# Recognition of a ChrR-like cupin domain-containing protein by an antibody Fv

The target is a ChrR-like cupin domain-containing protein from leotiomyceta.

Target sequence: MPLVQQEFTTRSNHPPPGAAPVWTPQYGEWYSIGPGIWELLLNGERGSDKKSVLQWYDPGATSVTDEVITHTYIEEVCFIEGGLEDVTLGQSWSTGAYAYRLPGMKHGPYKASPHGCLQFVKLMPASE

Starting Fv, numbered sequentially along each chain: VH: QITLKESGPTLVKPTQTLTLTCTVSGFSLDDRAVHWIRQPPGKALEWLGVIFIEDNKKYNAAFMSRLTITKDNSKNQVVLTMNNMDPVDTATYYCARFGLVGNSNTYWGQGTLVTVSS VL: DIQMTQSPSSLSASVGDRVTITCKASQDVYKYLAWYQQKPGKAPKLLIYDATKLQTGVPDRFSGSGYGTDFTFTISSLQPEDIATYFCQQSDSYPWTFGQGTKLEIK

Modelled complex:
């Protein structure tokens, strides 16, 4: 599942708040990964732990589980617009916030700010 | 089984400091925030504050000047301290653990009535 | 602070009636609205979370609807054991705030 060399691209806009998780012709390149949470693939493959994506959280959207999140891949995140609150820490971060998570790091769950949250996310397998 | 239980004095004189302890069981204070809420007799519930897993705290501004929440994770205890008590502070005090993100894992203690009177 | 306004403040209804209580938030709270039942001398009991979702173990005659600022709680067929005070709570913004309650009595 190789990442590919590519130049700048224009992206479609994320869905409006409250949009149904149904593909539409207006650049249905954004796909739902949960209620109010959308992903746009930039590089790699959907569902892979080796990819670069944009993620959009609708204002007030949250993670779907009542569990602290852990995973087996490396995750790198930078916030482009809006922000998230980590509900276990009671702390919020906004534009420019950065996280780099090794496998097993506990984090979240999150609640999006009133302005939503647009973020860049890169996933890499721990064994590479 | 997840439980929370409030303990402390049931009668406090005006100007005294109230100290209440919430003892939790069935979950770790390293994993979940605990909230304090009170209910004056016949009135709406009032949220007082919360202590999060890494000791960050948020307080209701109306009580902030006289309210402190602390915890001891090794004892499974969360402590509410409220200075300068007044008869209007007479209420049932609850500690509670709420669901993190929109699920049904919310638990309340049974509450303790604190009367503030001469 | 977000004010939560319930209506009505009390009501009286007969067994089998449909009961409706409303809750209005002074600001957008999205889905972060819960409904509680409280009987005298008892801690609140969660009935509805995320505005519309039924708590495990709660009878399905209880339901909730709404999003944003306007919320409705419904008992489809009132039962004798439903005598209680009902209130909403927002958990979108600190301080968390509660409605003043609706005292429900049976005629």
């Amino acid at each position: 599942m190789p990442l590919v060399q590519q130049e700048f691209t224009t992206r479609s806009n994320h869905p409006p708040p409250g949009a149904a998780p149904v593909w539409t012709p207006q650049y249905g390149e954004w796909y739902s990964i949960g209620p109010g949470i959308w992903e746009l693939l930039l590089n790699g493959e959907r569902g892979s732990d080796k990819k670069s994506v944009l993620q959009w959280y609708d204002p007030g959207a949250t993670s779907v589980t009542d569990e602290v999140i852990t995973h087996t891949y490396i995750e790198e995140v930078c916030f482009i617009e809006g922000g998230l609150e980590d509900v276990t820490l009671g702390q919020s971060w906004s534009t420019g916030a950065y996280a780099y998570r090794l496998p097993g790091m506990k984090h979240g769950p999150y609640k999006a700010s009133p302005h939503g949250c647009l973020q860049f996310v890169k996933l890499m397998p721990a064994s590479e | 089984q997840i439980t929370l239980k409030e303990s402390g004095p049931t009668l406090v004189k005006p100007t005294q400091t109230l100290t209440l302890t919430c003892t939790v069981s069935g979950f770790s204070l390293d994993d979940r925030a605990v909230h304090w809420i009170r209910q004056p007799p016949g009135k709406a519930l009032e949220w007082l504050g919360v202590i999060f897993i890494e000791d960050n705290k948020k307080y209701n501004a109306a009580f902030m000047s006289r309210l402190t929440i602390t915890k001891d994770n090794s004892k499974n205890q969360v402590v509410l301290t409220m200075n300068n008590m007044d008869p209007v502070d007479t209420a049932t005090y609850y500690c509670a653990r709420f669901g993190l993100v929109g699920n049904s894992n919310t638990y309340w203690g049974q509450g303790t009535l604190v009367t503030v009177s001469s | 602070d977000i004010q939560m306004t319930q209506s009505p403040s009390s009501l009286s209804a007969s067994v089998g009636d449909r009961v409706t209580i409303t809750c209005k938030a002074s600001q957008d709270v999205y889905k972060y609205l819960a409904w509680y039942q409280q009987k005298p001398g008892k801690a609140p009991k969660l009935l509805i979370y995320d505005a519309t979702k039924l708590q495990t173990g709660v009878p399905d005659r209880f339901s909730g609807s709404g999003y944003g600022t306007d919320f409705t709680f419904t008992i489809s067929s009132l039962q004798p054991e439903d005598i209680a005070t009902y209130f909403c709570q927002q958990s979108d913004s600190y301080p968390w705030t509660f409605g003043q309650g609706t005292k429900l009595e049976i005629k």

Every structure and binding outcome here is a prediction drawn from a modelled interface, not a measurement.

## The CDR3 loops

The first step is heavy-chain Asn103Thr, in CDR-H3. Predicted binding to the target under this substitution is preserved. Neither asparagine nor threonine makes a lasting contact with the target, which probably explains why one small polar side chain can replace the other. Nearby, the backbone of heavy-chain Val101 loses its hydrogen bond to target Asp66 at no evident cost. The starting design remains the current lead.

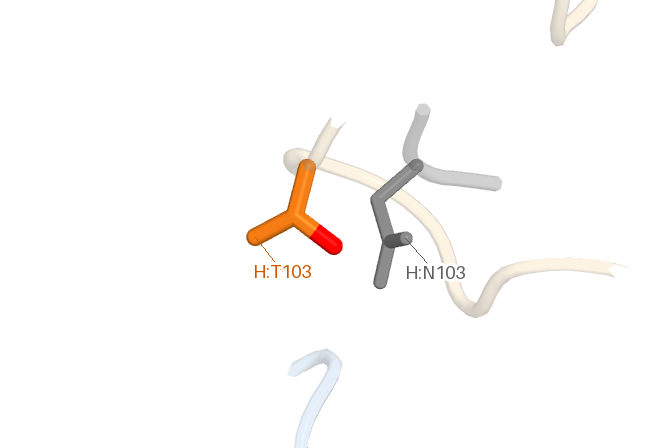
Heavy-chain Asn103Thr, with the old binder laid onto the new pose, the old side chain gray and the new one orange; target residues, blue in close-ups, are too distant to be drawn. Here and below, any dashes link polar atoms that lie close in one sampled model; the text counts only contacts that most of the models share.

Introduce light-chain Asp92Trp, in CDR-L3, and what you get is a large improvement in predicted binding. The aspartate engages the target only through a hydrogen bond from its backbone to target Lys111. Tryptophan keeps that bond and also rests against target Gly60, Lys111 and Pro114. A glycine backbone, a lysine's methylene chain and a proline ring all make good partners for a broad indole, so the added packing is the likely source of the gain.

Elsewhere, heavy-chain Leu100 comes into contact with target Glu67, while the backbones of heavy-chain Leu100 and Val101 give up their hydrogen bonds to target Asp66. This variant becomes the current lead.

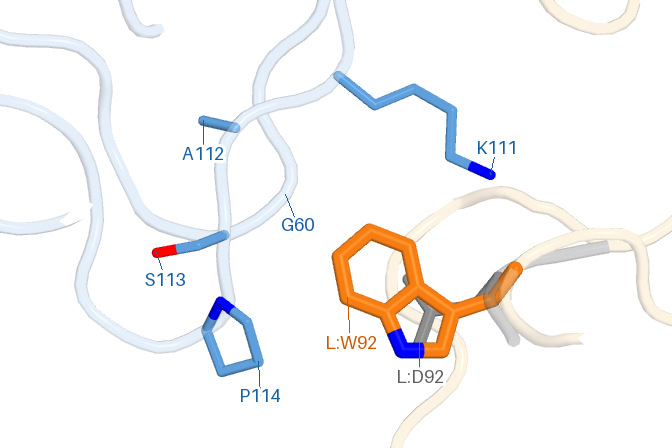
Light-chain Asp92Trp among target Gly60, Lys111, Ala112, Ser113 and Pro114.

It seems from the model that the heavy-chain Asn103His variant binds the target about as strongly as the current lead. Histidine, like asparagine and threonine, finds no steady partner on the target. This CDR-H3 position appears to lie outside the working interface, and asparagine stays.

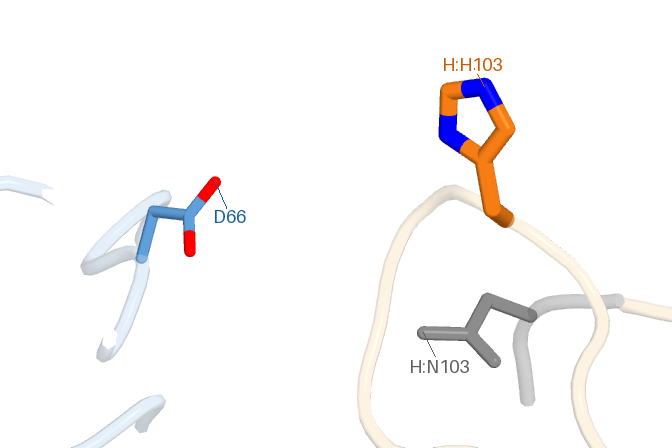
Heavy-chain Asn103His, shown with target Asp66.

## Aromatic side chains in CDR-L1 and CDR-H2

Under light-chain Tyr32Arg, in CDR-L1, computed binding is essentially unchanged. Tyrosine hydrogen-bonds to the backbone of target Gly60 and lies against target Gly60 and Lys111, whereas arginine only grazes target Thr62. The contacts do not explain why this loss is tolerated. The current lead keeps its tyrosine.

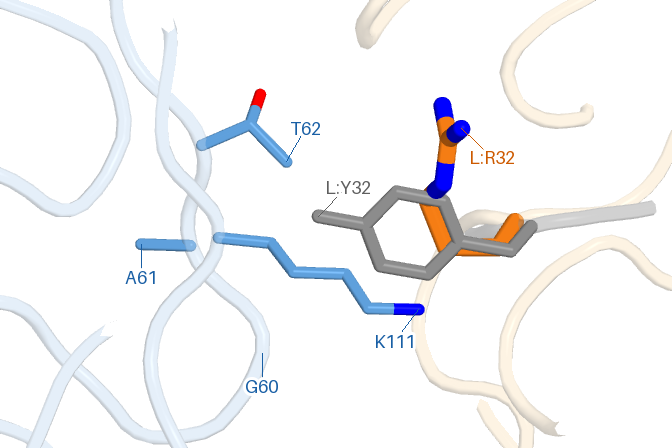
Light-chain Tyr32Arg beside target Gly60, Ala61, Thr62 and Lys111.

Introduce heavy-chain Phe52Tyr, in CDR-H2, and the result is a decline in predicted binding. Phenylalanine covers target Thr88, Leu89 and Gly90, where a loop runs into a strand. Tyrosine retains Leu89 and Gly90 but leaves Thr88. Other residues also let go of target Thr88: heavy-chain Ile53 loses its backbone-to-backbone hydrogen bond, and heavy-chain Leu100 its packing.

A new hydrogen bond from heavy-chain Lys58 to the backbone of target Gly90 evidently does not compensate. The site may be too closely fitted to accept an extra hydroxyl, and phenylalanine is retained.

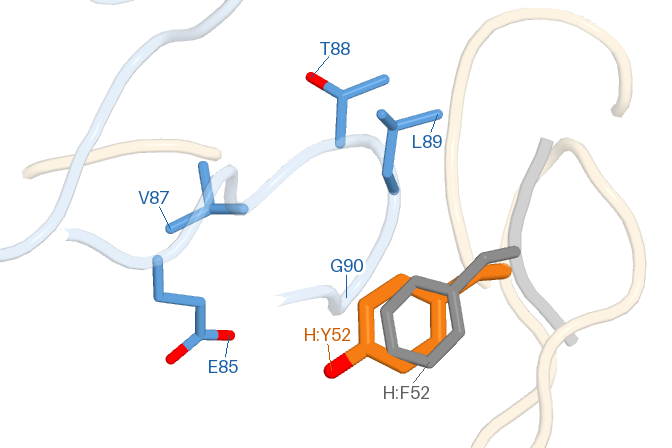
Heavy-chain Phe52Tyr with target Glu85 and the stretch from Val87 to Gly90.

The heavy-chain Phe52Arg variant is predicted to bind far less strongly than the current lead. Of the surface that phenylalanine covers, arginine contacts only target Gly90, and the Fv shifts on the target. The backbone pairing of heavy-chain Ile53 with target Thr88 disappears again. So do the hydrogen bonds from heavy-chain Asn56 to the target Gly90 backbone and from the light-chain Ser91 backbone to target Lys111.

Taken with the tyrosine result, this suggests that a nonpolar ring at position 52 holds CDR-H2 where its backbone can meet the target's. The substitution is dropped.

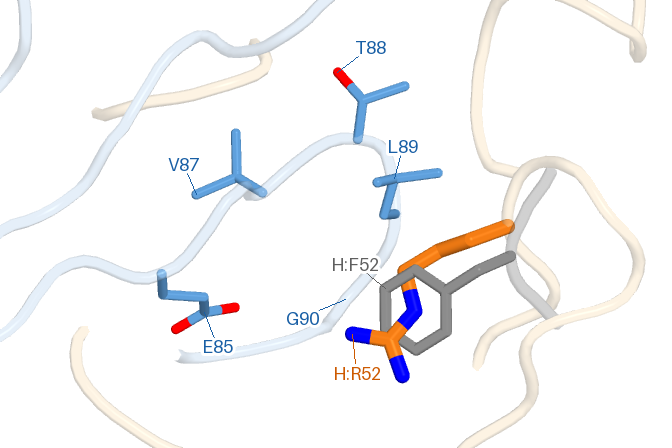
Heavy-chain Phe52Arg with target Glu85, Val87, Thr88, Leu89 and Gly90.

Modelled binding under light-chain Tyr30Gln, in CDR-L1, is impaired. Tyrosine sits against Pro59 and Gly60 in a target loop, which glutamine merely brushes. Aromatic faces pair well with proline rings and with the exposed backbone at glycine, and a flexible amide probably cannot supply the same surface. The backbones of heavy-chain Leu100 and Val101 regain their hydrogen bonds to target Asp66, apparently without making up the difference. Tyrosine stays.

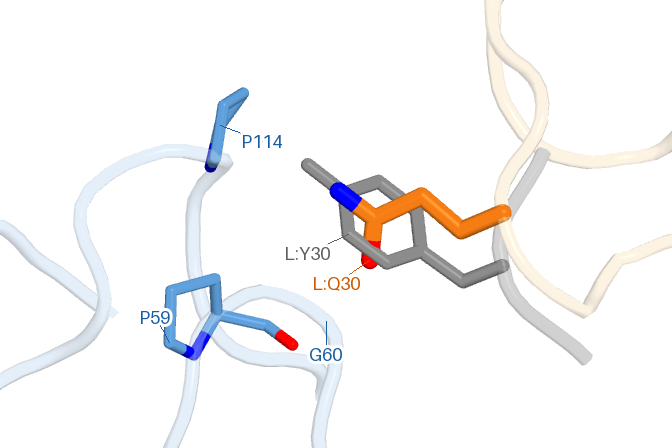
Light-chain Tyr30Gln near target Pro59, Gly60 and Pro114.

## The heavy-chain face

Introduce heavy-chain Val101Met, in CDR-H3, and there is no appreciable shift in predicted binding. Valine contacts target Thr62 and Pro109. The longer methionine keeps both and extends to target Val87, while heavy-chain Leu100 loses touch with target Glu67. Either nonpolar side chain seems to suit this patch, and the extra reach brings no net benefit. The current lead keeps valine.

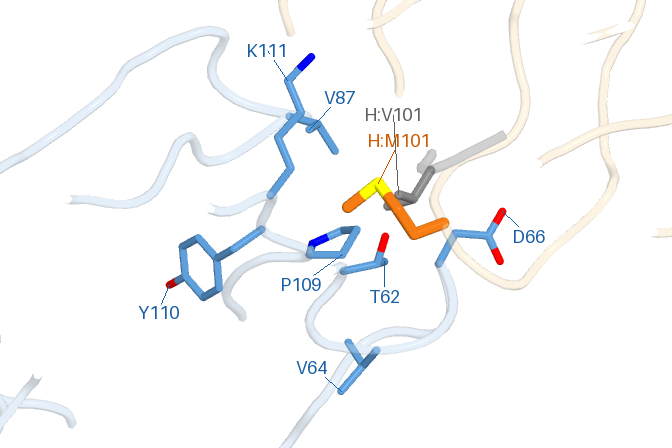
Heavy-chain Val101Met among target residues including Thr62, Asp66, Val87 and Pro109.

It seems that the heavy-chain Glu54Leu variant, as modelled, binds about as strongly as the current lead. Both side chains lean on target Leu89 from CDR-H2. Pairing leucine with leucine might be expected to help, but the methylene groups of glutamate may already provide what this contact needs. The substitution is not carried forward.

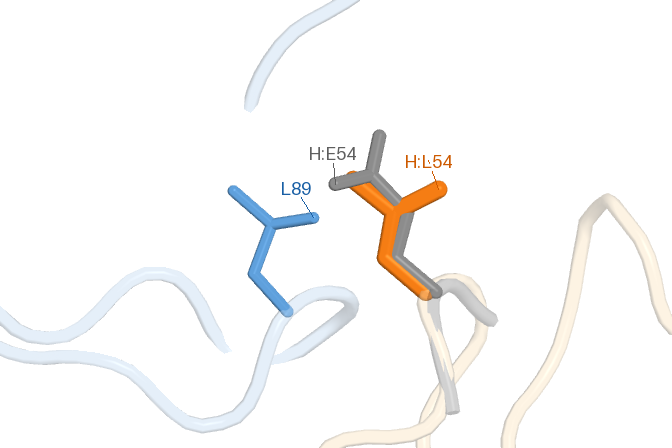
Heavy-chain Glu54Leu next to target Leu89.

Under heavy-chain Ala33Ile, in CDR-H1, predicted binding is improved. Alanine has no persistent contact with the target, and isoleucine only just reaches target Val87 and Thr88. The more substantial changes involve its neighbours. Heavy-chain Asp31 forms a salt bridge with target Lys106. Heavy-chain Arg32 hydrogen-bonds to the backbone of target Asp66 and recovers the salt bridge to that residue seen in the starting design.

The bulkier, branched side chain may therefore act indirectly, settling CDR-H1 so that its charges meet their partners. This variant becomes the current lead, carrying heavy-chain Ile33 along with light-chain Trp92.

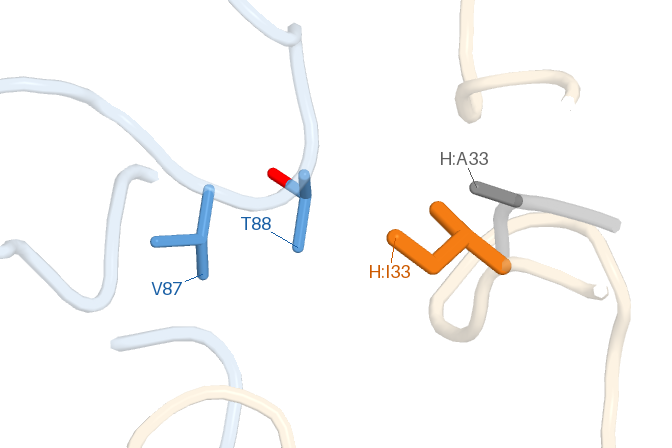
Heavy-chain Ala33Ile beside target Val87 and Thr88.

## CDR-H3 and CDR-L3 at target Asp66 and Lys111

Introduce heavy-chain Val101Trp and what you get is a decline in computed binding. In the current lead, valine touches target Thr62, Asp66, Val87 and Pro109, and its backbone is again hydrogen-bonded to Asp66. Tryptophan spreads further, onto target Ser63, Thr65 and Tyr110, and hydrogen-bonds to the backbones of Ser63 and Thr65.

Its own backbone bond to target Asp66 is lost, however, as is that of heavy-chain Leu100. Heavy-chain Arg32 also loses its hydrogen bond and salt bridge to that aspartate. The large ring seems to gain surface at the expense of a more valuable polar network, and valine stays.

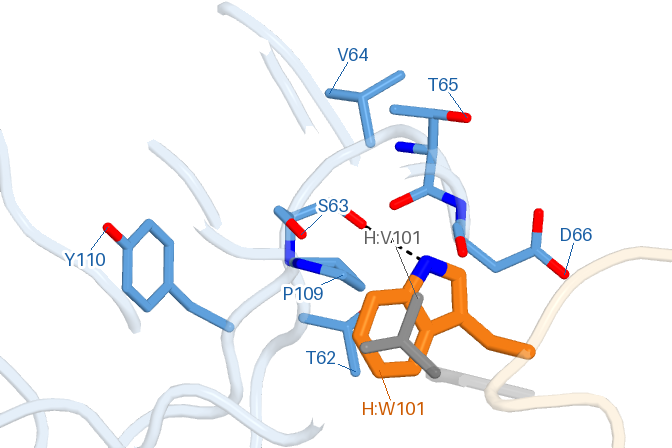
Heavy-chain Val101Trp with target Thr62 through Asp66, Pro109 and Tyr110.

The light-chain Trp92Gln variant is expected to bind less strongly than the current lead. Glutamine preserves the backbone hydrogen bond to target Lys111 but gives up the packing against target Gly60, Lys111 and Pro114. Since no other contact changes, this step supports the view that the indole surface itself matters, beyond the removal of the original negative charge. Tryptophan is retained.

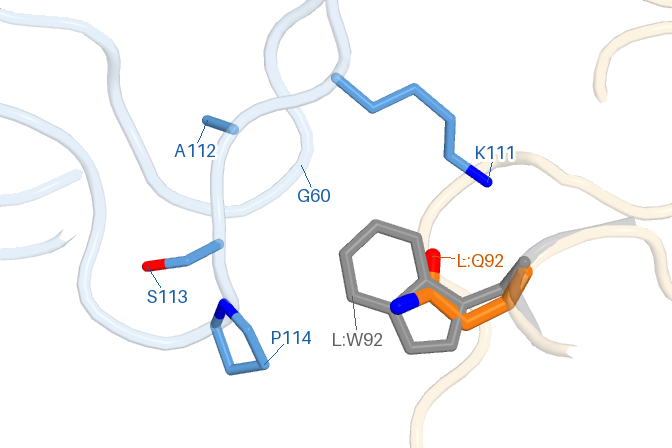
Light-chain Trp92Gln with target Gly60 and Lys111 through Pro114.

Predicted binding under heavy-chain Val101Lys is impaired. Lysine keeps the backbone hydrogen bond and packing with target Asp66, but forms no salt bridge and loses valine's contacts with target Thr62, Val87 and Pro109. Heavy-chain Arg32 again loses its bonds to target Asp66, and heavy-chain Leu100 no longer rests on it. Light-chain Tyr32 gains a hydrogen bond to target Thr62, which does not appear to offset these losses.

Lysine and tryptophan thus disturb the same network, one perhaps through charge and the other through bulk, while the slender, neutral methionine is tolerated in the earlier lead. Valine remains.

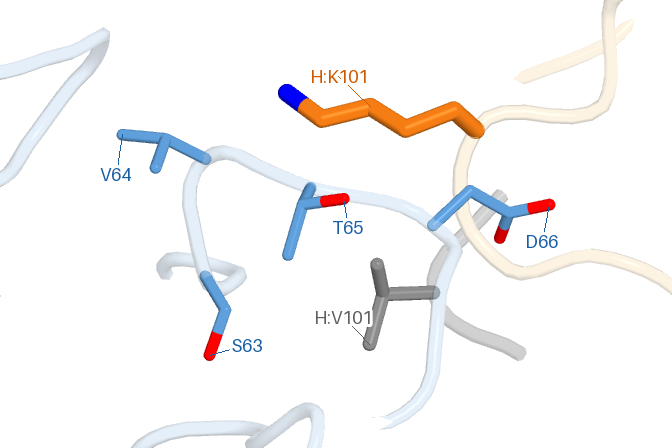
Heavy-chain Val101Lys, with the old binder laid onto the new pose, beside target Ser63, Val64, Thr65 and Asp66.

Introduce light-chain Trp92Asp, restoring the starting residue, and modelled binding declines. Aspartate keeps the backbone hydrogen bond to target Lys111 and this time adds a salt bridge to it, but the indole's packing is gone. The losses extend along the light chain: Lys31 no longer hydrogen-bonds to target Thr62, Tyr32 stops packing against target Gly60, and the Ser91 backbone releases target Lys111. A charge pair, which must compete with water, seems a poor exchange for aromatic coverage here. The current lead is unchanged.

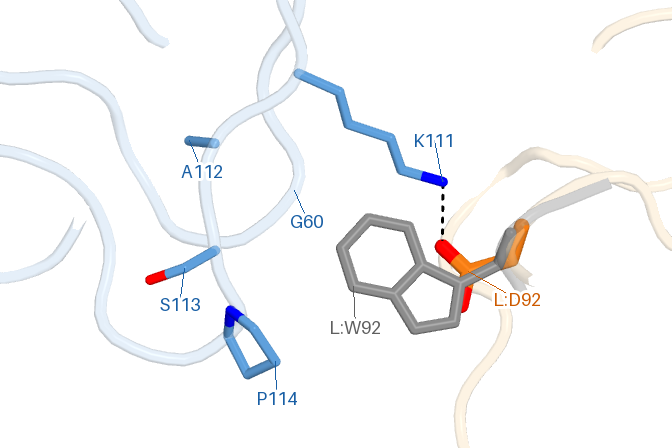
Light-chain Trp92Asp among target Gly60, Lys111, Ala112, Ser113 and Pro114.

## The interface as a whole

The best design of the series combines light-chain Asp92Trp with heavy-chain Ala33Ile. Its predicted binding is far better than that of the starting Fv, although confidence in its modelled interface is only moderate.

Final Fv: VH: QITLKESGPTLVKPTQTLTLTCTVSGFSLDDRIVHWIRQPPGKALEWLGVIFIEDNKKYNAAFMSRLTITKDNSKNQVVLTMNNMDPVDTATYYCARFGLVGNSNTYWGQGTLVTVSS VL: DIQMTQSPSSLSASVGDRVTITCKASQDVYKYLAWYQQKPGKAPKLLIYDATKLQTGVPDRFSGSGYGTDFTFTISSLQPEDIATYFCQQSWSYPWTFGQGTKLEIK

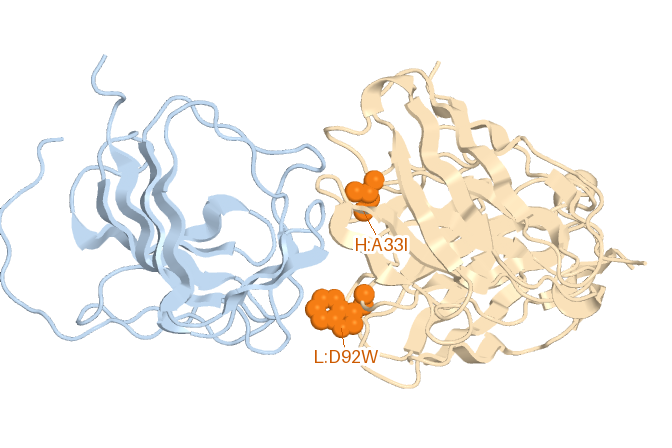
The whole final complex, with the target pale blue, the binder pale orange and the side chains that differ from the start as orange spheres.

Against this target, the predictions favor aromatic surface opposite the segments that contain glycine and proline. They prefer tryptophan at light-chain position 92, across target Gly60, Lys111 and Pro114, and tyrosine at light-chain position 30, against target Pro59 and Gly60. At heavy-chain position 52 they prefer phenylalanine, covering target Thr88 to Gly90 beside the backbone bond of heavy-chain Ile53.

Around target Asp66, they favor side chains compatible with the salt bridge from heavy-chain Arg32: isoleucine over alanine at heavy-chain position 33, and a moderately sized nonpolar residue, valine or methionine, at heavy-chain position 101. Heavy-chain positions 54 and 103 and light-chain position 32 tolerate the substitutions tried, without benefit.

The predictions disfavor smaller polar replacements for the rings at light-chain positions 30 and 92, a hydroxyl or positive charge at heavy-chain position 52, and a bulky ring or positive charge at heavy-chain position 101, even when the substitution brings new contacts.